# Side-chain swaps in a minibinder against a nitroreductase family protein

A tryptophan stood out among the phenylalanines and leucines near the N-terminus of the target, a deazaflavin-dependent nitroreductase family protein from Actinomycetota. This oily, helical site, dotted with basic side chains, faced a four-helix minibinder of 70 residues. Every complex described here was modeled, and every binding outcome was a prediction rather than a measurement.

Target sequence: MGRRLIGLLRPFFQWLAGTDAFARFGPKIVPRMDRAVHRLSRGRTVMSDRMIPTLVLTTVGAKSGELREAPLACLPEDGGGFLVVGSNFGRAHHPGWSGNLLRTPEATVSFRGREIPVTGHLLSGRERAEAWPRLLRVWPVYDRYSEKSGRELRVFRLSPRPRP

Starting binder: QGLEDFSEEEQDFIAAIAAAIIIAKKNGLTEEDLSSPESAFELFEKGKKLEEHGITKEEALEFFMDLADN

Co-folded model of the target and the binder:
């Protein structure tokens, strides 16, 4: 029921993500809600996935060594991988998870009820140039976030690792 | 449930989004109807004025929390 209604409103939420109001309130509201829904659903879903494909990435904290969960919009790729962007809703600093992933590339993705061990690869050069237009087709606001933040947004490819 | 951790301003933002969704459902809006930035802006503005559309802030917040739980 709610899933069909939310899907019909996808353009609205894509527009909303680029507004100043969302820049102000979204960074605090959206991750809290997604983490809560993810925990209550035992990893089956997050709220944002009803609007755009969204995973929960678990990284090792660069300084603490503790596991950190971050809900992220994603572009699923053939072969079971994902593209993710360190947009931080357009704020000037890179998100903490992206620094964690650079230091410790081994991470875990939770996506639509599946836990997938992955290795994160920061894209540069040609790989990034090929991925960026595909990400903009799904989430045009990333151009605004790049401009607003004053930085080039980090793009990672999360590649599945075999399970033992 | 998660609402007690949000400020009044944050709750107002949540309520506006929820009310926009309720209004869109009532009016039978489709993905095509909302494909332009102008249409999306107009819908969000209606959500901010939720009482003018017969929606209380409490109703909007309850609707949003029900979506988050499902």
């Amino acid at each position: 029921m709610g899933r069909r209604l939310i899907g019909l409103l996808r353009p609205f939420f894509q527009w909303l993500a680029g507004t100043d109001a969302f820049a102000r309130f979204g960074p605090k509201i959206v991750p809290r809600m997604d983490r809560a829904v993810h925990r209550l659903s035992r990893g089956r879903t997050v709220m944002s996935d009803r609007m755009i494909p969204t995973l929960v990435l678990t990284t090792v904290g660069a300084k603490s060594g503790e596991l950190r969960e971050a809900p992220l919009a994603c572009l699923p790729e053939d072969g079971g991988g994902f593209l993710v962007v360190g947009s931080n809703f357009g704020r000037a600093h890179h998100p903490g998870w992206s620094g964690n992933l650079l230091r410790t590339p081994e991470a875990t993705v939770s996506f639509r009820g599946r836990e997938i061990p992955v290795t994160g690869h920061l894209l540069s050069g040609r790989e990034r140039a090929e991925a960026w237009p595909r990400l903009l087709r799904v989430w045009p606001v990333y151009d605004r976030y790049s401009e607003k933040s004053g930085r080039e947004l980090r793009v990672f490819r999360l590649s599945p690792r075999p399970r033992p | 449930q998660g609402l007690e951790d949000f400020s009044e301003e944050e709750q107002d933002f949540i309520a506006a989004i929820a009310a926009a969704i309720i209004i869109a459902k009532k009016n039978g809006l489709t993905e095509e109807d909302l494909s332009s930035p102008e249409s999306a802006f107009e819908l969000f503005e209606k959500g901010k004025k939720l009482e003018e559309h017969g929606i209380t802030k409490e109703e909007a917040l309850e609707f949003f929390m029900d979506l988050a739980d499902n």

At the start, the binder's third helix lay against that tryptophan, Trp15, and the target's Phe12. Its first helix covered the target from Leu5 to Ile29, forming salt bridges with Arg24 and Lys28, while its fourth reached target Met33, Met47 and Arg50. Each step was made on, and compared with, the best design so far, called the template.

## Step 1: I14V/E31L

Should I14V/E31L be adopted, the prediction ran, the target would be held more weakly. Binder Ile14 in helix 1 had touched target Ile29, and binder Glu31 in helix 2 had touched target Pro11. One swap removed a carbon and the other a charge, but the variant could not be placed reliably, leaving the cause open. The template stayed.

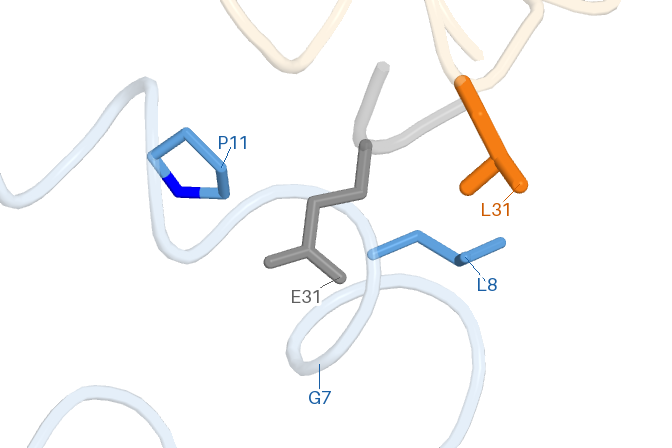
E31L beside target Gly7, Leu8 and Pro11, with the old side chain in gray, the new one in orange and target residues in blue. Only one of the repeated predictions is pictured each time, with dashes for its possible hydrogen bonds; a bond that most other predictions lack is treated as absent in the text.

## Step 2: F41K

Were the binder to take on F41K, the expected result would be better binding. Phenylalanine and lysine at this helix 3 position both rested against target Trp15, so the contacts did not explain the gain. Lysine can lay its carbon chain along an indole ring while keeping its charge in water, which may have suited the spot. This variant became the template.

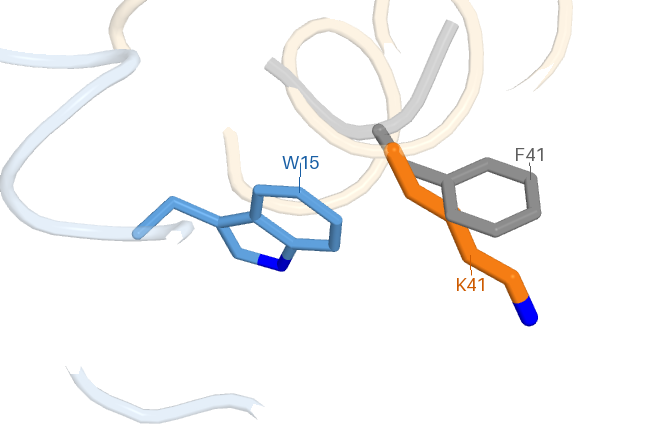
F41K next to target Trp15.

## Step 3: F6Y/P37V

F6Y/P37V weakened predicted affinity and was dropped. Phe6, in the binder's opening loop, had nestled against target Ile29, Arg32 and Met33. Tyrosine hydrogen-bonded to Arg32 and reached target Lys28 but left Met33, perhaps because its hydroxyl preferred polar surroundings. In helix 3, Val37 leaned on target Trp15, which proline had only grazed. The binder also shifted, losing contacts that included target Pro11 and Met47.

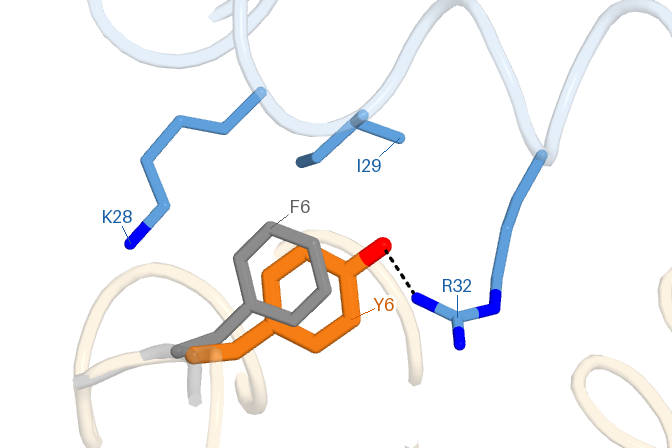
F6Y with target Lys28, Ile29 and Arg32, the old binder overlaid on the new pose.

## Step 4: G2S

The swap modeled here was G2S, and it appeared to leave binding about the same. Neither glycine nor serine at this loop position engaged the target steadily. Binder Glu10 lost touch with target Ile29 at no evident cost, and the template kept its glycine.

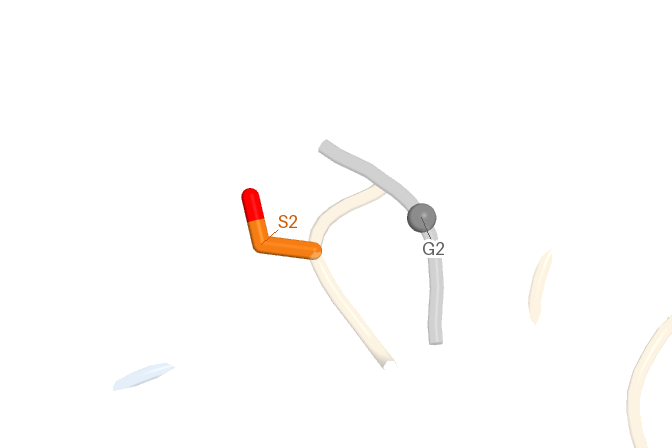
G2S, with no target residue near enough to be drawn.

## Step 5: E31M/F44I

Variant E31M/F44I gave a large loss of predicted affinity and was discarded. Binder Glu31 had met target Pro11, while Phe44 in helix 3 had spanned target Phe12, Trp15 and Leu16. No dependable complex emerged. A smaller, branched isoleucine plausibly could not replace the ring in that aromatic cluster, though the methionine may have contributed.

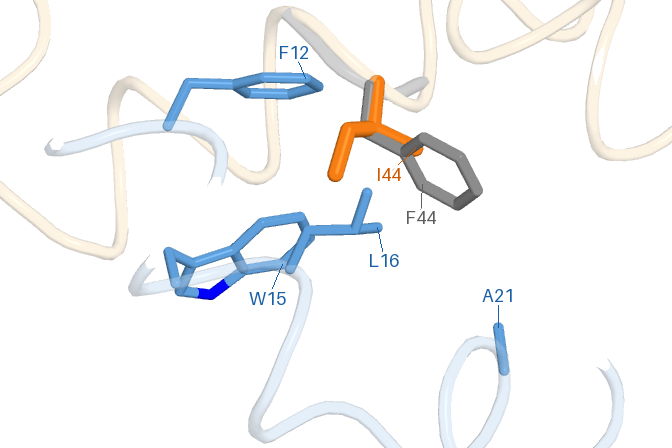
F44I overlaid on the earlier pose, among target Phe12, Trp15, Leu16 and Ala21.

## Step 6: E9L/K41L

The E9L/K41L variant showed sharply reduced binding in the model, and its placement was uncertain. Glu9 in binder helix 1 had formed a salt bridge with target Arg24 and touched Phe25; binder Lys41 had lain along target Trp15. Leucine cannot form that bridge, and both swaps replaced charge with grease, so either could have mattered. Neither was kept.

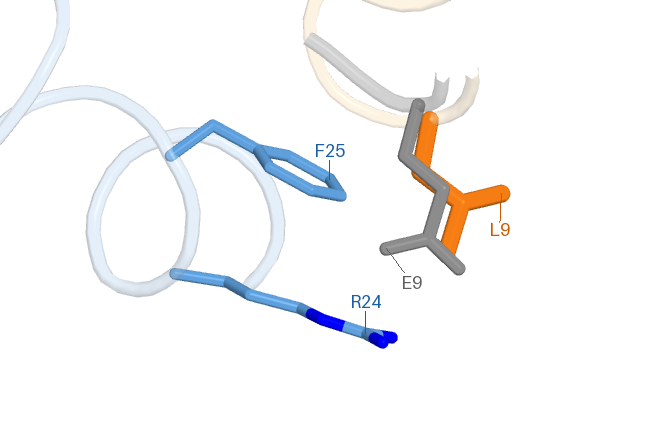
E9L beside target Arg24 and Phe25.

## Step 7: F6Q/E31W

Should F6Q/E31W be adopted, the target would be held far more weakly, according to the prediction. Polar glutamine replaced the binder ring that had covered target Ile29, Arg32 and Met33, and bulky tryptophan replaced the glutamate by target Pro11. Lost hydrophobic contact was one possible cause, but there was no trustworthy arrangement to inspect. The template stood.

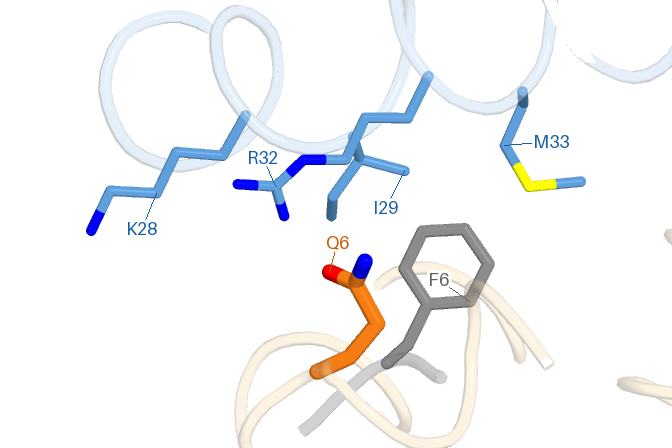
F6Q with target Lys28, Ile29, Arg32 and Met33.

## Step 8: F6L/F44K

Were the binder to take on F6L/F44K, the computed result would be a severe loss of binding. The pair removed one ring from target Ile29 and Met33 and another from target Phe12, Trp15 and Leu16, and the binder found no convincing position. Lysine had helped at binder position 41, but at 44 its charge may have been harder to keep solvated. Both swaps were dropped.

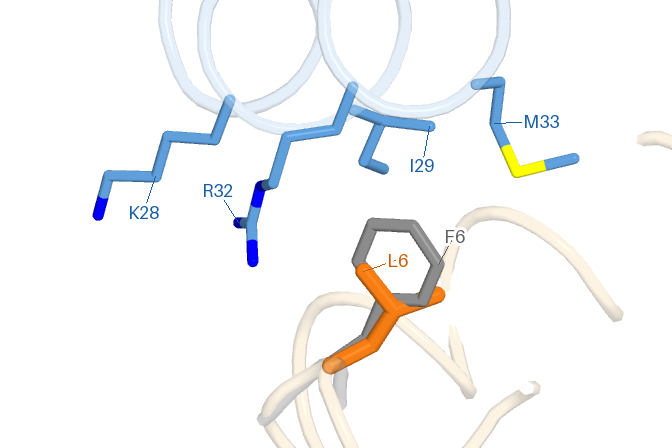
F6L overlaid on the earlier pose, near target Lys28, Ile29, Arg32 and Met33.

## Step 9: A24I/E31R

A24I/E31R greatly weakened predicted affinity and was set aside. Binder Ala24 in helix 1 had grazed target Leu9, and isoleucine only brushed Leu5 and Leu9. Binder Arg31 gave up target Pro11 for a glancing contact with Leu8, while binder Ile21 lost target Phe13. Reversing a negative charge may also have been unwelcome near so basic a site.

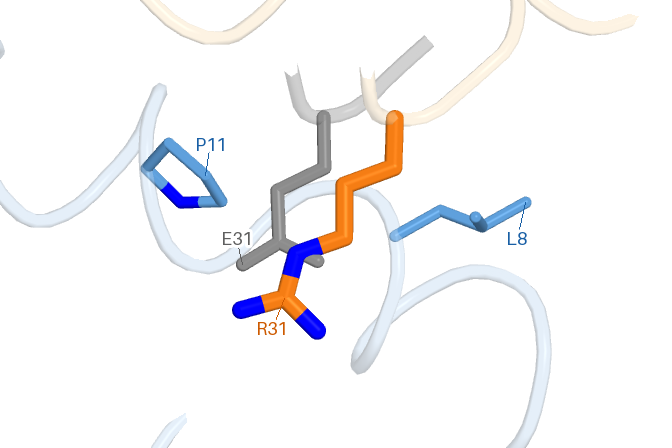
E31R near target Leu8 and Pro11.

## Step 10: K25V

When K25V was modeled, it appeared to impair binding. In this template, Lys25 of helix 1 had no lasting partner. Valine touched target Thr54 and made a backbone-to-backbone hydrogen bond with target Ala73. However, the binder moved, parting its Phe6, Glu10 and Phe64 from target Met33, Ile29 and Met47, respectively. The new contacts apparently did not repay those losses, and lysine stayed.

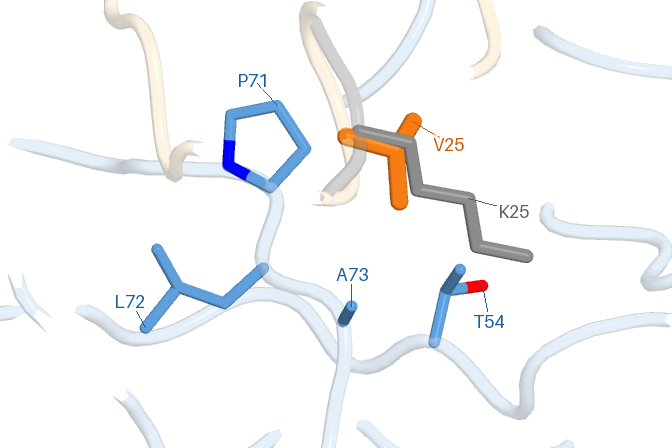
K25V with target Thr54, Pro71, Leu72 and Ala73, the old binder overlaid on the new pose.

## Step 11: L34W/D69Y

Variant L34W/D69Y brought a gain in predicted affinity and became the template. Leu34 in binder helix 2 had merely skimmed the target; tryptophan lay against target Leu8, Leu9, Pro11 and Phe12 and hydrogen-bonded to the Leu8 backbone. In helix 4, Asp69 had hardly reached target Arg50, whereas tyrosine settled on target Val37 and Leu40. Both rings seemed to cover underused hydrophobic surface, though this step could not divide the credit.

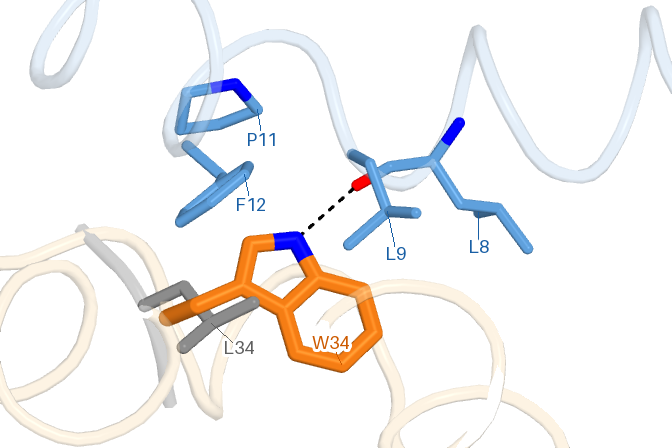
L34W among target Leu8, Leu9, Pro11 and Phe12.

## Step 12: E10L/F44I

The E10L/F44I variant showed much poorer predicted binding, with no reliable geometry, and was not kept. Glu10 in binder helix 1 had lain against target Phe25, Lys28 and Ile29, its charge complementing the lysine. Binder Phe44 again lost the ring that faced target Phe12, Trp15 and Leu16. Suspicion of F44I grew, although it had not been tested alone.

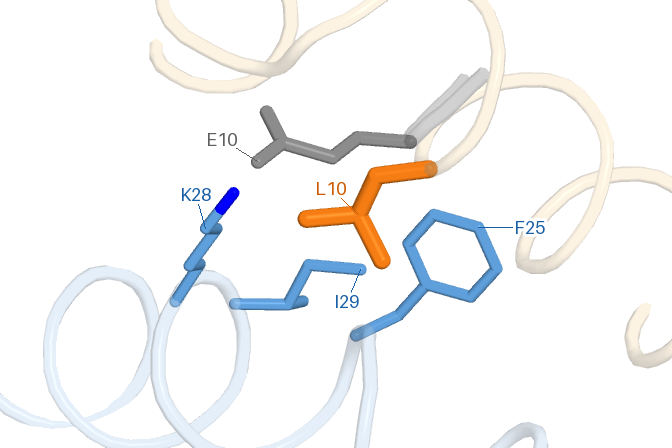
E10L overlaid on the earlier pose, beside target Phe25, Lys28 and Ile29.

## Step 13: F6Y/W34L

Should F6Y/W34L be adopted, a far weaker hold on the target would be expected. Binder Tyr6 kept target Lys28 and Ile29 but lost Arg32 and Met33. Restoring leucine at binder position 34 removed the hydrogen bond to target Leu8 and left only faint contacts nearby. Separate patches thus thinned together, and the template was retained.

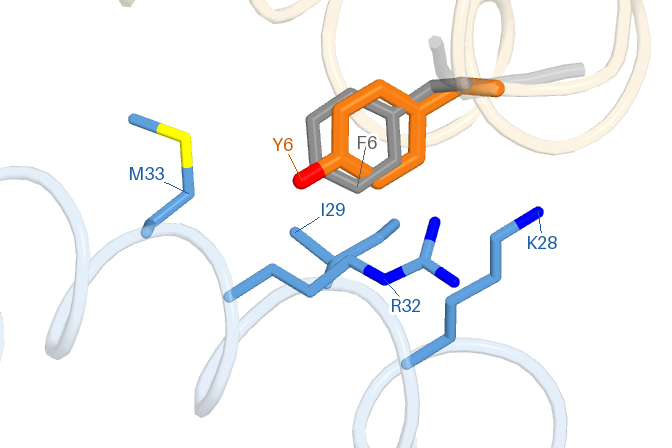
F6Y near target Lys28, Ile29, Arg32 and Met33.

## Step 14: E10D/Y69M

Were the binder to take on E10D/Y69M, predicted binding would hardly change. Binder Asp10 left target Phe25 but formed a salt bridge with Lys28 and still touched Ile29. Binder Met69 covered target Val37 and Leu40, as tyrosine had, and added a backbone hydrogen bond to Arg50. Each swap seemed to preserve the useful chemistry, but neither was carried forward.

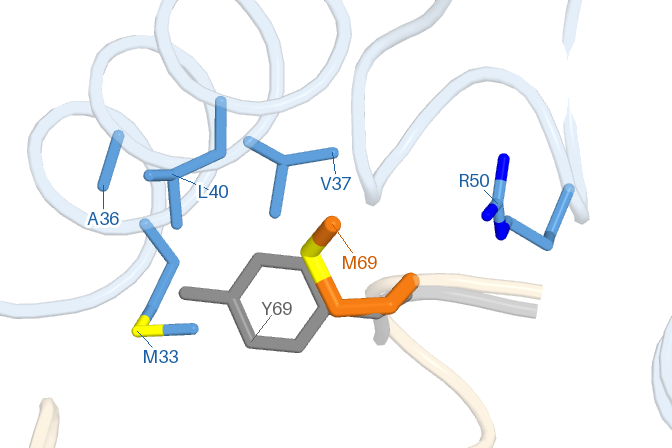
Y69M among target Met33, Ala36, Val37, Leu40 and Arg50.

## Step 15: K25L

K25L weakened computed affinity severely and was rejected. Binder Lys25 now touched target Leu5; leucine kept that contact and, like valine earlier, reached target Thr54 and the Ala73 backbone. The binder shifted again, gaining target Ile52 and Phe89 while its Phe6 left target Arg32 and Met33. Both hydrophobic replacements appeared to draw it into a poorer position.

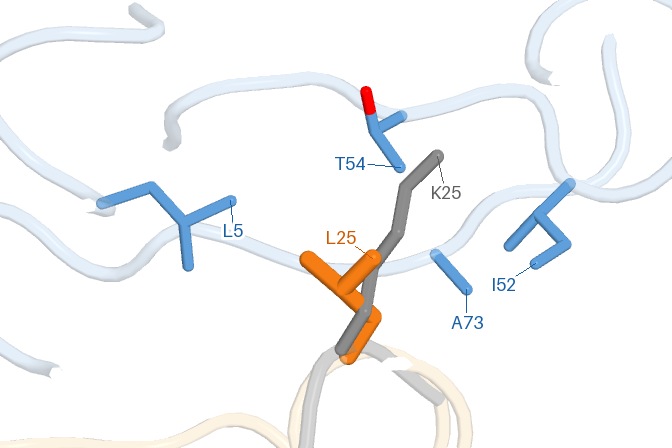
K25L with target Leu5, Ile52, Thr54 and Ala73, the old binder overlaid on the new pose.

## Step 16: A40S/D66F

The pair modeled here was A40S/D66F, and it appeared to enhance binding, so it entered the template. Ser40 in helix 3 touched target Phe12 and Trp15 just as alanine had. Position 66 in helix 4 made no consistent target contact before or after. The contacts therefore left this gain unexplained.

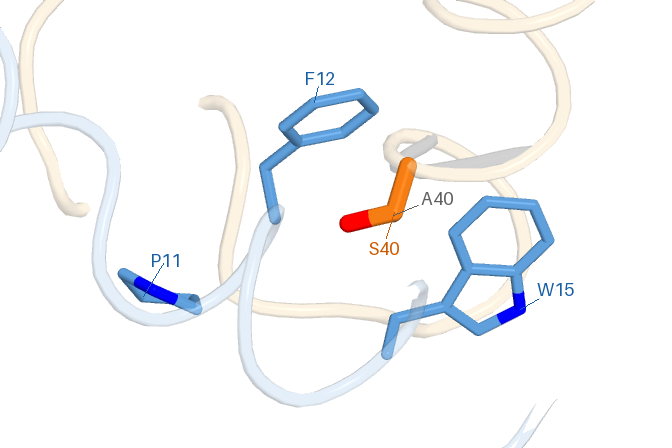
A40S beside target Pro11, Phe12 and Trp15.

## Step 17: F6L/Y69E

Variant F6L/Y69E gave a steep loss of predicted affinity and was dropped. Binder Leu6 retained target Lys28 but lost Ile29, Arg32 and Met33. Binder Glu69 abandoned target Val37 and Leu40, a nonpolar patch ill suited to a carboxylate. The whole binder shifted, and its Ala68 lost a backbone hydrogen bond to target Arg50.

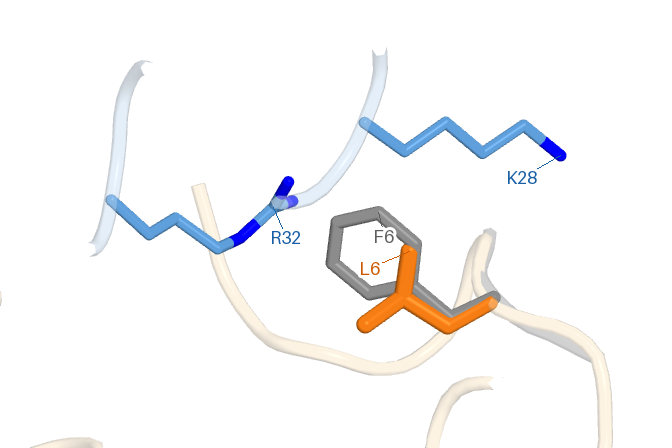
F6L with target Lys28 and Arg32, the old binder overlaid on the new pose.

## Step 18: I21K/F64Y

The I21K/F64Y variant showed greatly reduced binding in the prediction, so the template stayed. Ile21 in binder helix 1 had fitted among target Leu5, Leu9 and Phe13; lysine kept only Leu9. In helix 4, Tyr64 held target Met33 but lost Met47. Both swaps put polar groups against oily surface, a likely cost that could not be assigned to either alone.

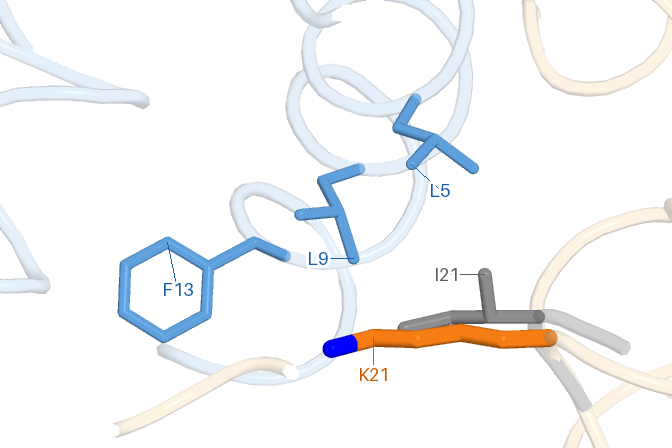
I21K among target Leu5, Leu9 and Phe13.

## What the target wanted from a binder

The best design came from step 16 and carried L34W/A40S/F41K/D66F/D69Y. Its interface was modeled with confidence, and its predicted binding was far better than the starting binder's.

Final binder: QGLEDFSEEEQDFIAAIAAAIIIAKKNGLTEEDWSSPESSKELFEKGKKLEEHGITKEEALEFFMFLAYN

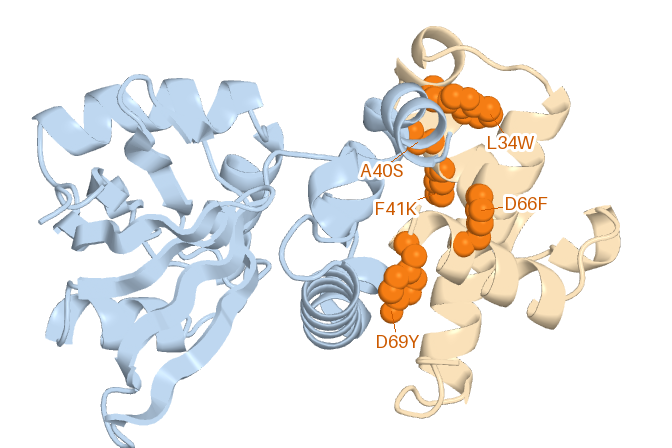
The final complex, with the target in pale blue, the binder in pale orange and side chains that differ from the start as orange spheres.

The predictions favored a broad hydrophobic face. Binder Phe6 covered target Ile29 and Met33, binder Phe44 met target Phe12, Trp15 and Leu16, binder Ile21 sat among target Leu5, Leu9 and Phe13, and binder Phe64 bridged target Met33 and Met47. Every variant altering these binder residues fared worse, though each included a second swap. The binder's own Phe13, against target Phe22 and Phe25, went untested.

Around that core, the predictions favored tryptophan at binder position 34, although only its contact with target Leu9 persisted in the final model, and tyrosine or methionine at 69, over target Val37 and Leu40. They preferred lysine to phenylalanine at binder position 41, and the best designs kept acids at 9 and 10, facing target Arg24 and Lys28. Binder Ser40 and Phe66 were supported only as a pair.

The predictions disfavored polar groups on the oily patches, every pair that replaced binder Glu31, and valine or leucine at binder position 25, where new contacts came at the expense of established ones.